Editing a minibinder against a Pseudoalteromonas Nif11 domain-containing protein

Target sequence: MGLNSNGLKQFSENLKKLQNKQSVPLDDLMTDKFIADNTHHKTFEKLLNASGYSVETESDFEVIPDDKWDIHIANCTNFSSWQEMQQAAANEYVSKQLLG

Starting minibinder, 75 residues: KALELSKAELAEYIAQAIGPIIDSGLSLNKLENYLPTKEDRIEFMKELIEILEENDINEEVINKAKKIYEELKSQ

The two are predicted to dock like this:
């Protein structure tokens, strides 16, 4: 499977849509499928709750110490760090948006 | 760390994803299956390059596509 002449118009449209986004919510990256395939949890919400941190706002997530978050991710996922996990989720998301 | 991917981070991942898509989709065998004439294959690459340039995809990826385009023209 790859690009063909019929797919170039759709690819161009998908690329323009994706380039026009100002941001992508983490919830759109961390789909239930991605989480279930790569972690011990069924959803990102459950993974987050298992960390023991209470996250009601973006500030609550932002202030979680990076080293402790990385340890949590390494303990319950196939990744060594949050950055690695986020990169994997983002790559899957982008590929699906462009080719799907 | 944040609850969303920024526009700048998204742009980086877009560029990273396009290289492998080009590599897997532009193998000689796959192009010949969908685009049997040399002229059709050349036009396909020209249109792809135009799309990449219009969307400000990074120069490294565009140059990869241009090298394939020039190789096709030289055949």
């Amino acid at each position: 499977m790859g690009l063909n002449s019929n797919g170039l118009k759709q690819f161009s449209e998908n690329l323009k849509k994706l380039q026009n986004k100002q941001s992508v919510p983490l919830d759109d990256l961390m789909t239930d499928k991605f989480i279930a395939d790569n972690t011990h949890h069924k959803t990102f919400e459950k993974l987050l709750n298992a960390s023991g941190y209470s996250v009601e706002t973006e500030s609550d997530f932002e202030v979680i110490p990076d080293d402790k978050w990385d340890i949590h991710i390494a303990n319950c996922t196939n990744f060594s760090s949050w950055q690695e996990m986020q990169q994997a989720a983002a790559n899957e998301y982008v590929s699906k948006q462009l080719l799907g | 760390k944040a609850l969303e991917l920024s526009k700048a981070e998204l742009a980086e991942y877009i560029a990273q994803a396009i290289g492998p898509i080009i590599d897997s989709g532009l193998s000689l065998n796959k192009l010949e299956n969908y685009l049997p004439t040399k002229e059709d294959r050349i036009e396909f690459m020209k249109e792809l390059i135009e799309i990449l340039e219009e969307n400000d995809i990074n120069e490294e990826v565009i140059n990869k596509a241009k090298k394939i385009y020039e190789e096709l023209k030289s055949q």

The site on the Nif11 domain-containing protein is largely helical. It includes the target's L8, F11, L15 and Q19, a short strand from S23 to P25, a patch around F61 and W69, and a helix running through N91, V94 and L99. The binder has an opening loop, a short strand and three helices. Every structure and effect described here is computed, not measured. Each mutant is compared with the working design, the best so far, and edits always refer to the binder.

Problem: What does F44T, in the third helix, do to the starting design?

Solution: Computed binding holds about level. F44 lies against the target's L3, N4, S5 and L8, while the smaller threonine reaches only L8. The ring's extra reach appears dispensable here. The working design keeps F44.

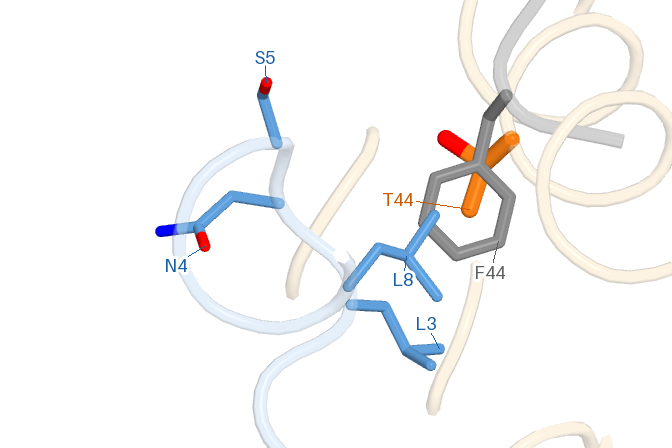
F44T beside target L3, N4, S5 and L8, with the old side chain gray, the new one orange and target residues blue. Each close-up shows one of several predicted models, with close polar atoms joined by dashes; only those that persist from model to model count as bonds in the text.

Problem: How does a mutant with A17K in the first helix and N55K in the third fare?

Solution: Computed binding goes down sharply. A17 originally rests on target V94, and N55 touches target L15 and hydrogen-bonds to Q19 through its backbone. The mutant cannot be placed reliably, so there are no new contacts to read and neither lysine can be singled out. Both are dropped.

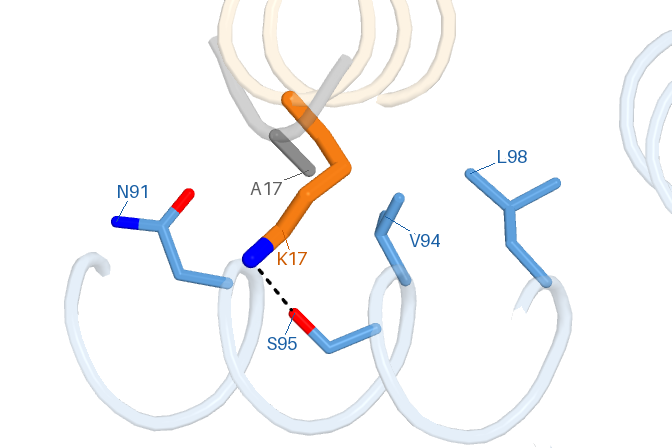
A17K with target N91, V94, S95 and L98.

Problem: What follows from K1H in the opening loop and E4G in the strand?

Solution: Predicted binding hardly moves. Histidine gives up the lysine's salt bridge to target D66, but keeps F61 and W69, adds W82, and hydrogen-bonds to the backbone of F61 and I64. Glycine loses the hydrogen bond to target S23, and the backbone bond between binder L3 and target L26 goes too. Gains may offset losses. Neither edit is kept.

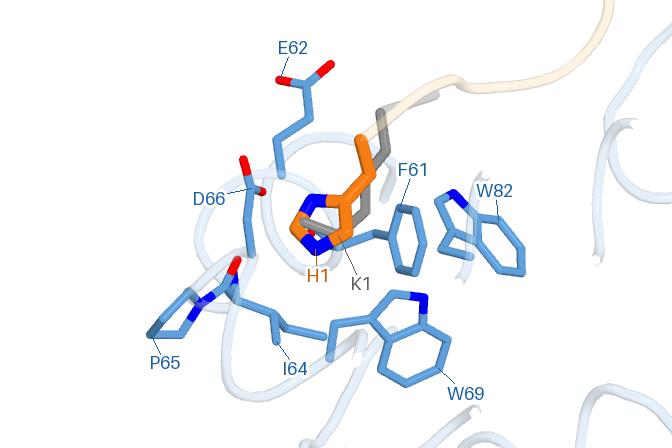
K1H among target F61, I64, D66, W69 and W82.

Problem: What is the effect of N55E alone?

Solution: This edit is expected to hurt. Glutamate still touches target Q19, but loses both the backbone hydrogen bond to it and the contact with target L15. A negative charge may sit poorly beside that leucine. N55 stays.

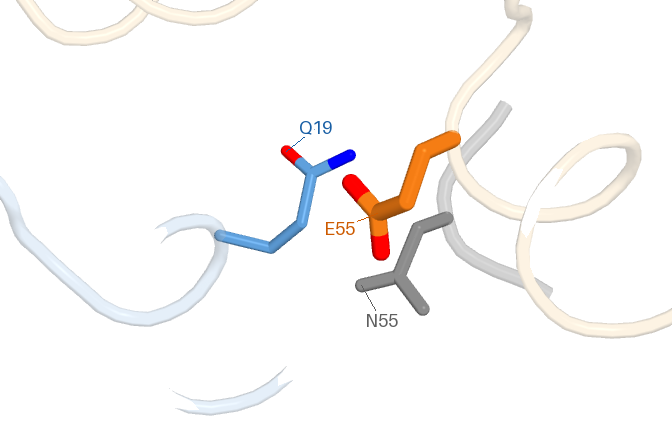
N55E near target Q19, with the old binder laid onto the new pose.

Problem: What happens with G19E in the first helix plus N55R?

Solution: Computed binding goes up. R55 preserves the asparagine's contacts, reaches target K16 and makes a further hydrogen bond to target Q19. Arginine offers a long stem for packing and a tip rich in hydrogen-bond donors. Binder position 19 has no lasting target contact either way, though replacing glycine may steady the helix. The credit cannot be divided, and both edits enter the working design.

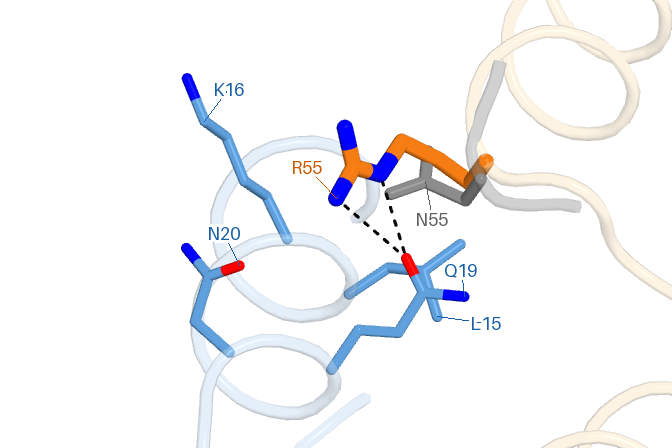
N55R with target L15, K16, Q19 and N20.

Problem: How do L5Q in the strand and I51V in the third helix affect the design?

Solution: Predicted binding falls steeply, and no dependable complex emerges. In the working design, L5 pairs its backbone with target V24 and touches L29, while I51 meets target L8 and S12. Making one side chain polar and shortening the other could weaken two hydrophobic patches at once. The mutant is set aside.

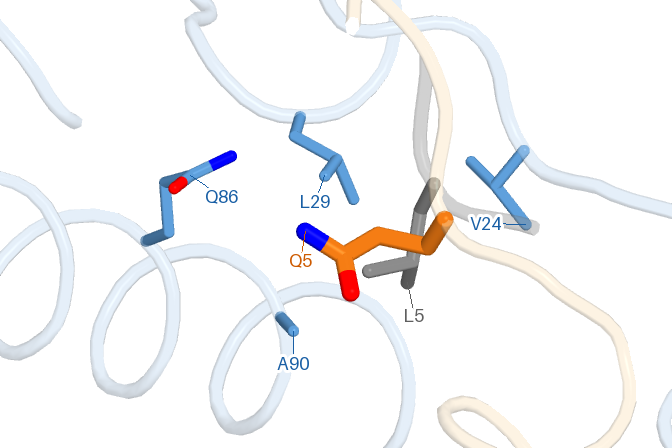
L5Q with target V24, L29, Q86 and A90.

Problem: What about K1R together with E4G?

Solution: Computed binding is essentially unchanged. Arginine retains the salt bridge to target D66 and lies against F61, W69 and W82, much as lysine does. Glycine's backbone bonds to target Q86, and binder A2 bonds to W82 and Q86, while the links to target S23 and L26 disappear. This end seems able to trade one set of hydrogen bonds for another. K1 and E4 remain.

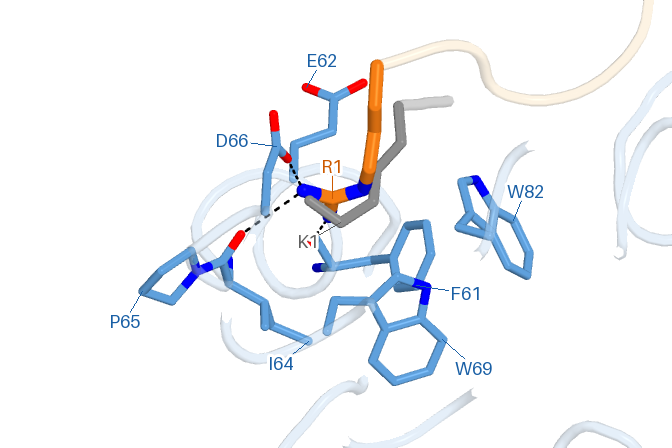
K1R among target F61, I64, D66, W69 and W82.

Problem: What results from Q16Y in the first helix combined with R55N?

Solution: Computed binding goes down. Binder position 16 only grazes the target, at N91 before and at Q87 and N91 after. Restoring asparagine at 55 removes the contact with target K16 and the additional hydrogen bond to Q19. That supports a role for arginine, although the tyrosine may also cost something. The working design stands.

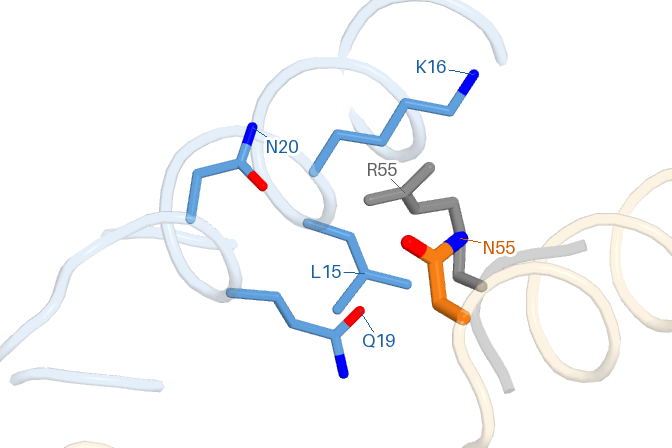
R55N with target L15, K16, Q19 and N20.

Problem: How does the design respond to E4Y with K7T, early in the first helix?

Solution: The pair is expected to hurt badly. Tyrosine abandons target S23 and leans on E58. Threonine keeps the backbone pairing with target Q22 but no longer packs against it. Farther off, binder L48 and I51 lose target L8, and R55 loses L15. The third helix may have shifted, but which edit causes this is unclear. Neither is adopted.

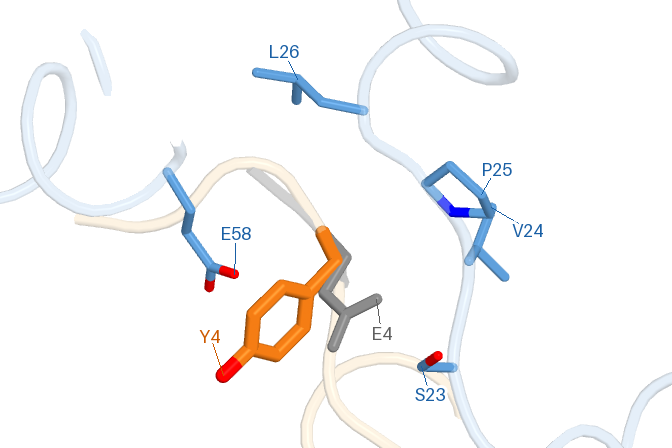
E4Y with target S23, V24, P25, L26 and E58.

Problem: What do L10I in the first helix and I57Q, in the loop after the third, do?

Solution: They bring a large drop in computed binding. I10 still meets target L18 and V24, exchanging K21 for S23. Glutamine at 57 lets go of target L15, a hydrophobic partner probably better served by isoleucine. Binder L48 and I51 also come off target L8. Either edit could contribute, and both are discarded.

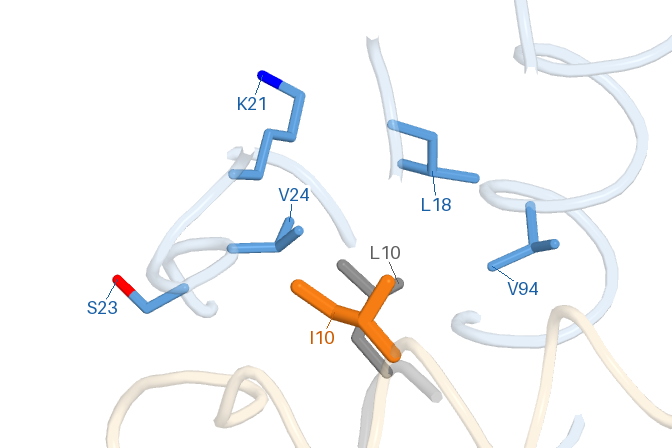
L10I with target L18, K21, S23, V24 and V94.

Problem: What does P20K, in the first helix, do by itself?

Solution: It is expected to help. Neither residue keeps up any contact with the target, so the effect is probably indirect. Proline lacks the backbone NH that a helix uses for hydrogen bonding, and lysine may allow a more regular helix. Elsewhere, binder L52 gains target F11 and binder L10 loses target K21. P20K joins the working design.

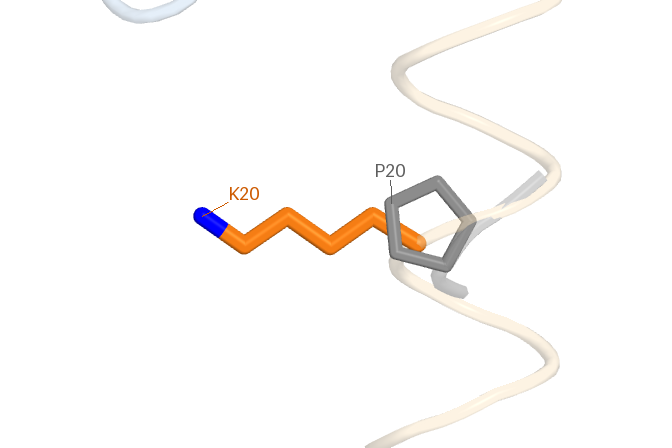
P20K, with no target residue close enough to be drawn.

Problem: What comes of the neighbouring edits A17L and I18M?

Solution: Computed binding goes far down. Leucine adds target S95 to the alanine's V94 contact, but methionine keeps only F11 where isoleucine meets both F11 and L15. Binder L48 and L52 lose target F11 as well. Disturbed packing around that ring is a plausible cause, though the edits are not separated. The mutant is dropped.

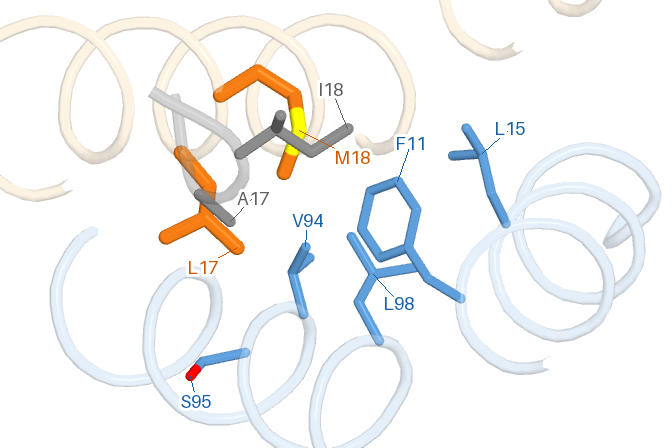
A17L and I18M with target F11, L15, V94, S95 and L98.

Problem: How does L5I fare alongside E47W in the third helix?

Solution: Predicted binding suffers heavily. Isoleucine keeps the leucine's contacts and adds target Q86, and tryptophan covers target L8 and S12 where glutamate only brushes L8. These local gains do not explain the result. Losses elsewhere might: binder I18 leaves target F11, L48 leaves L8, and F44 leaves N4. Neither edit carries forward.

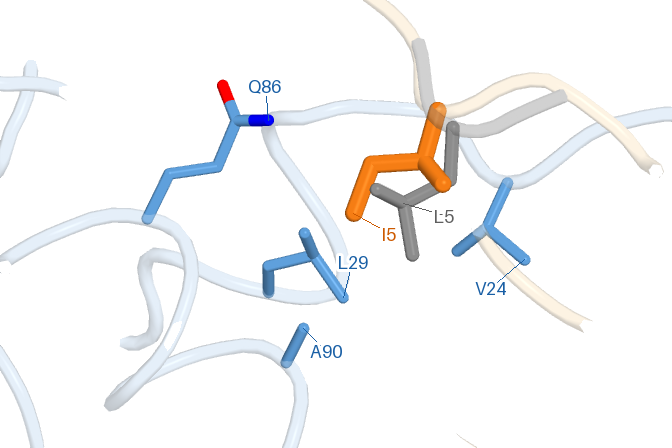
L5I with target V24, L29, Q86 and A90.

Problem: What is the effect of L10A with I18V?

Solution: Computed binding goes down a long way. Both side chains shrink: position 10 keeps target V24 but loses L18, and position 18 keeps target F11 but loses L15. Binder K7 also loses its backbone pairing with target Q22, and I21 leaves L99. The first helix probably fills the site less well, so the working design is retained.

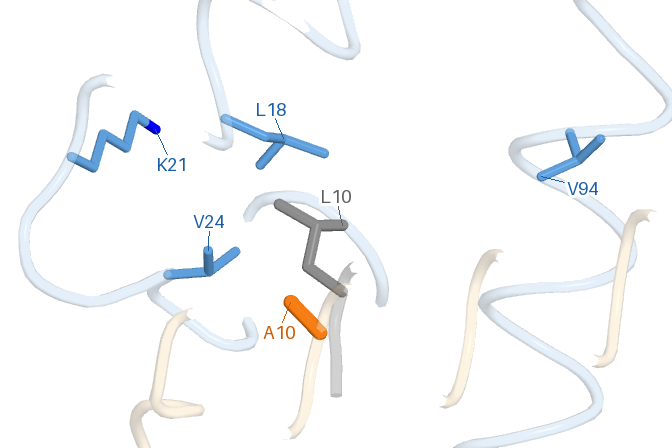
L10A with target L18, K21, V24 and V94.

Problem: What happens when Y13F in the first helix accompanies L48I in the third?

Solution: This mutant is expected to bind much more weakly. Phenylalanine keeps target Q87, A90 and N91 and adds V94. Isoleucine at 48, however, loses both target L8 and F11, and binder I18 also parts from F11. Branching closer to the backbone may spoil the leucine's fit, but Y13F is not tested alone. Both edits are left out.

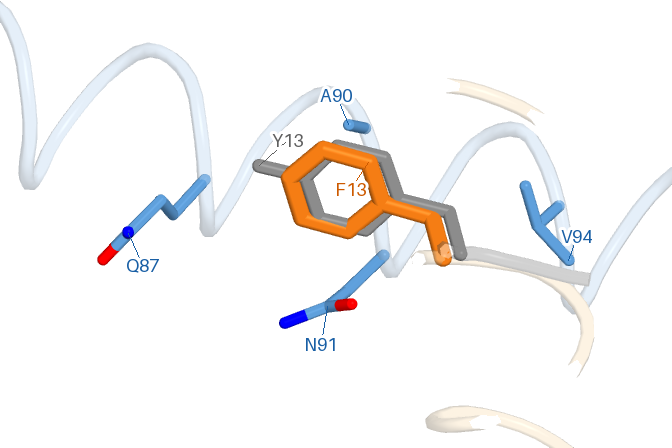
Y13F with target Q87, A90, N91 and V94.

Problem: How does a mutant carrying L5N and I57A behave?

Solution: Computed binding plunges, with no trustworthy placement on the target. The edits remove leucine from target V24 and L29, and isoleucine from target L15. As in the L5Q mutant, a polar residue at 5 may suit its greasy surroundings poorly, but again a second edit clouds the cause. L5 and I57 stay.

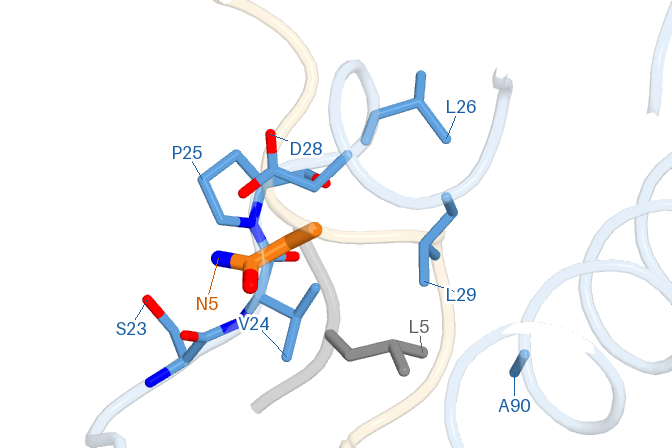
L5N with target V24, L29 and neighbours, the mutant laid onto the earlier design's pose.

Problem: What do A17Q and I21W, both in the first helix, do?

Solution: Computed binding goes up. Glutamine keeps target V94, adds S95 and hydrogen-bonds to N91, which suits an amide on a partly polar surface. Tryptophan keeps target L99 and extends its broad ring to M1 and F11. Binder I18 gains target L98 too. Either edit or both may be responsible, and the working design takes both.

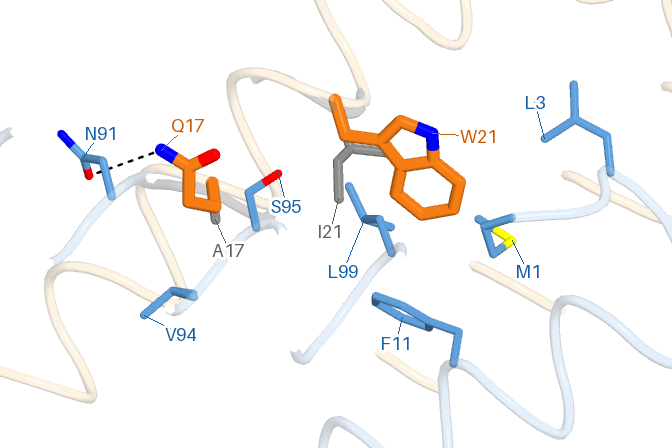
I21W and A17Q with target M1, F11, N91, V94, S95 and L99.

Problem: What is the effect of E4D alone?

Solution: Computed binding stays about the same. The shorter acid leaves target S23, touches P25 and hydrogen-bonds to the backbone of L26. Binder L3 loses its own bond to that residue, while A2 gains bonds to target W82 and Q86. This looks like another even exchange, and E4 is kept.

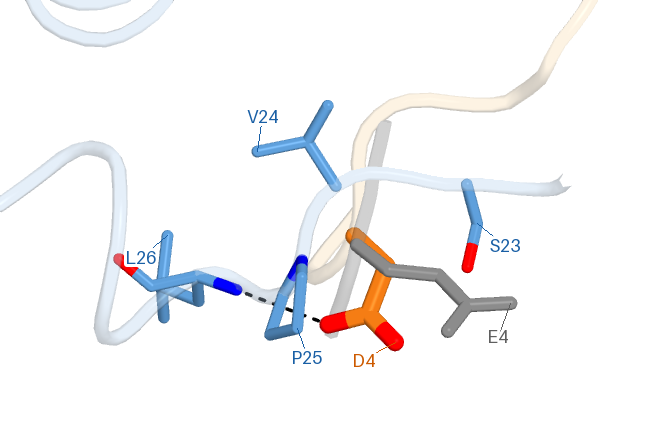
E4D with target S23, V24, P25 and L26.

The best design overall carries A17Q, G19E, P20K, I21W and N55R. Its computed binding is far above that of the start, and its interface is predicted with confidence.

Final sequence: KALELSKAELAEYIAQQIEKWIDSGLSLNKLENYLPTKEDRIEFMKELIEILEERDINEEVINKAKKIYEELKSQ

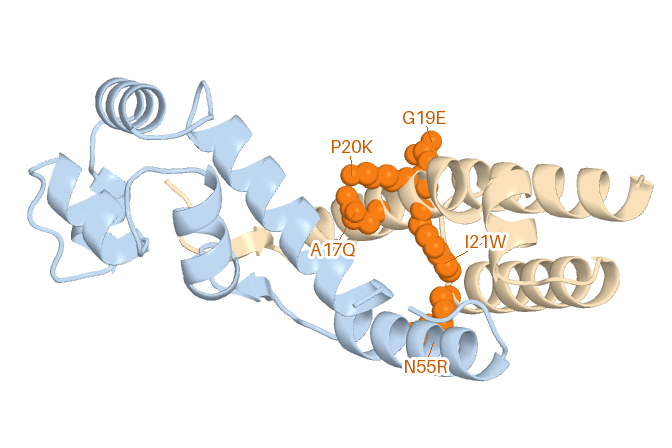
The final complex, with the target pale blue, the binder pale orange and the changed side chains as orange spheres.

The predictions favor a binder that covers the target's L8, F11, L15 and L18 with well-fitted hydrophobic side chains: binder L10, I14, I18, L48, I51, L52 and I57. They also favor L5 against target V24 and L29, with backbone pairing from binder positions 5 and 7. Around this core, the preferred design has tryptophan at 21 reaching target F11 and L99, glutamine at 17 bonding to N91, and arginine at 55 bonding to Q19. Helix-friendly residues at binder 19 and 20 are favored without touching the target.

Binder position 1 tolerates lysine, arginine or histidine, position 4 glutamate, aspartate or glycine, and position 44 threonine. The predictions argue against glutamate at 55 and proline at 20. They also discourage shrinking, reshaping or adding polarity to the hydrophobic core, although that evidence comes from paired edits. Added bulk is no guarantee either: mutants that gain local contacts while losing packing on target L8 or F11 are expected to bind much less well.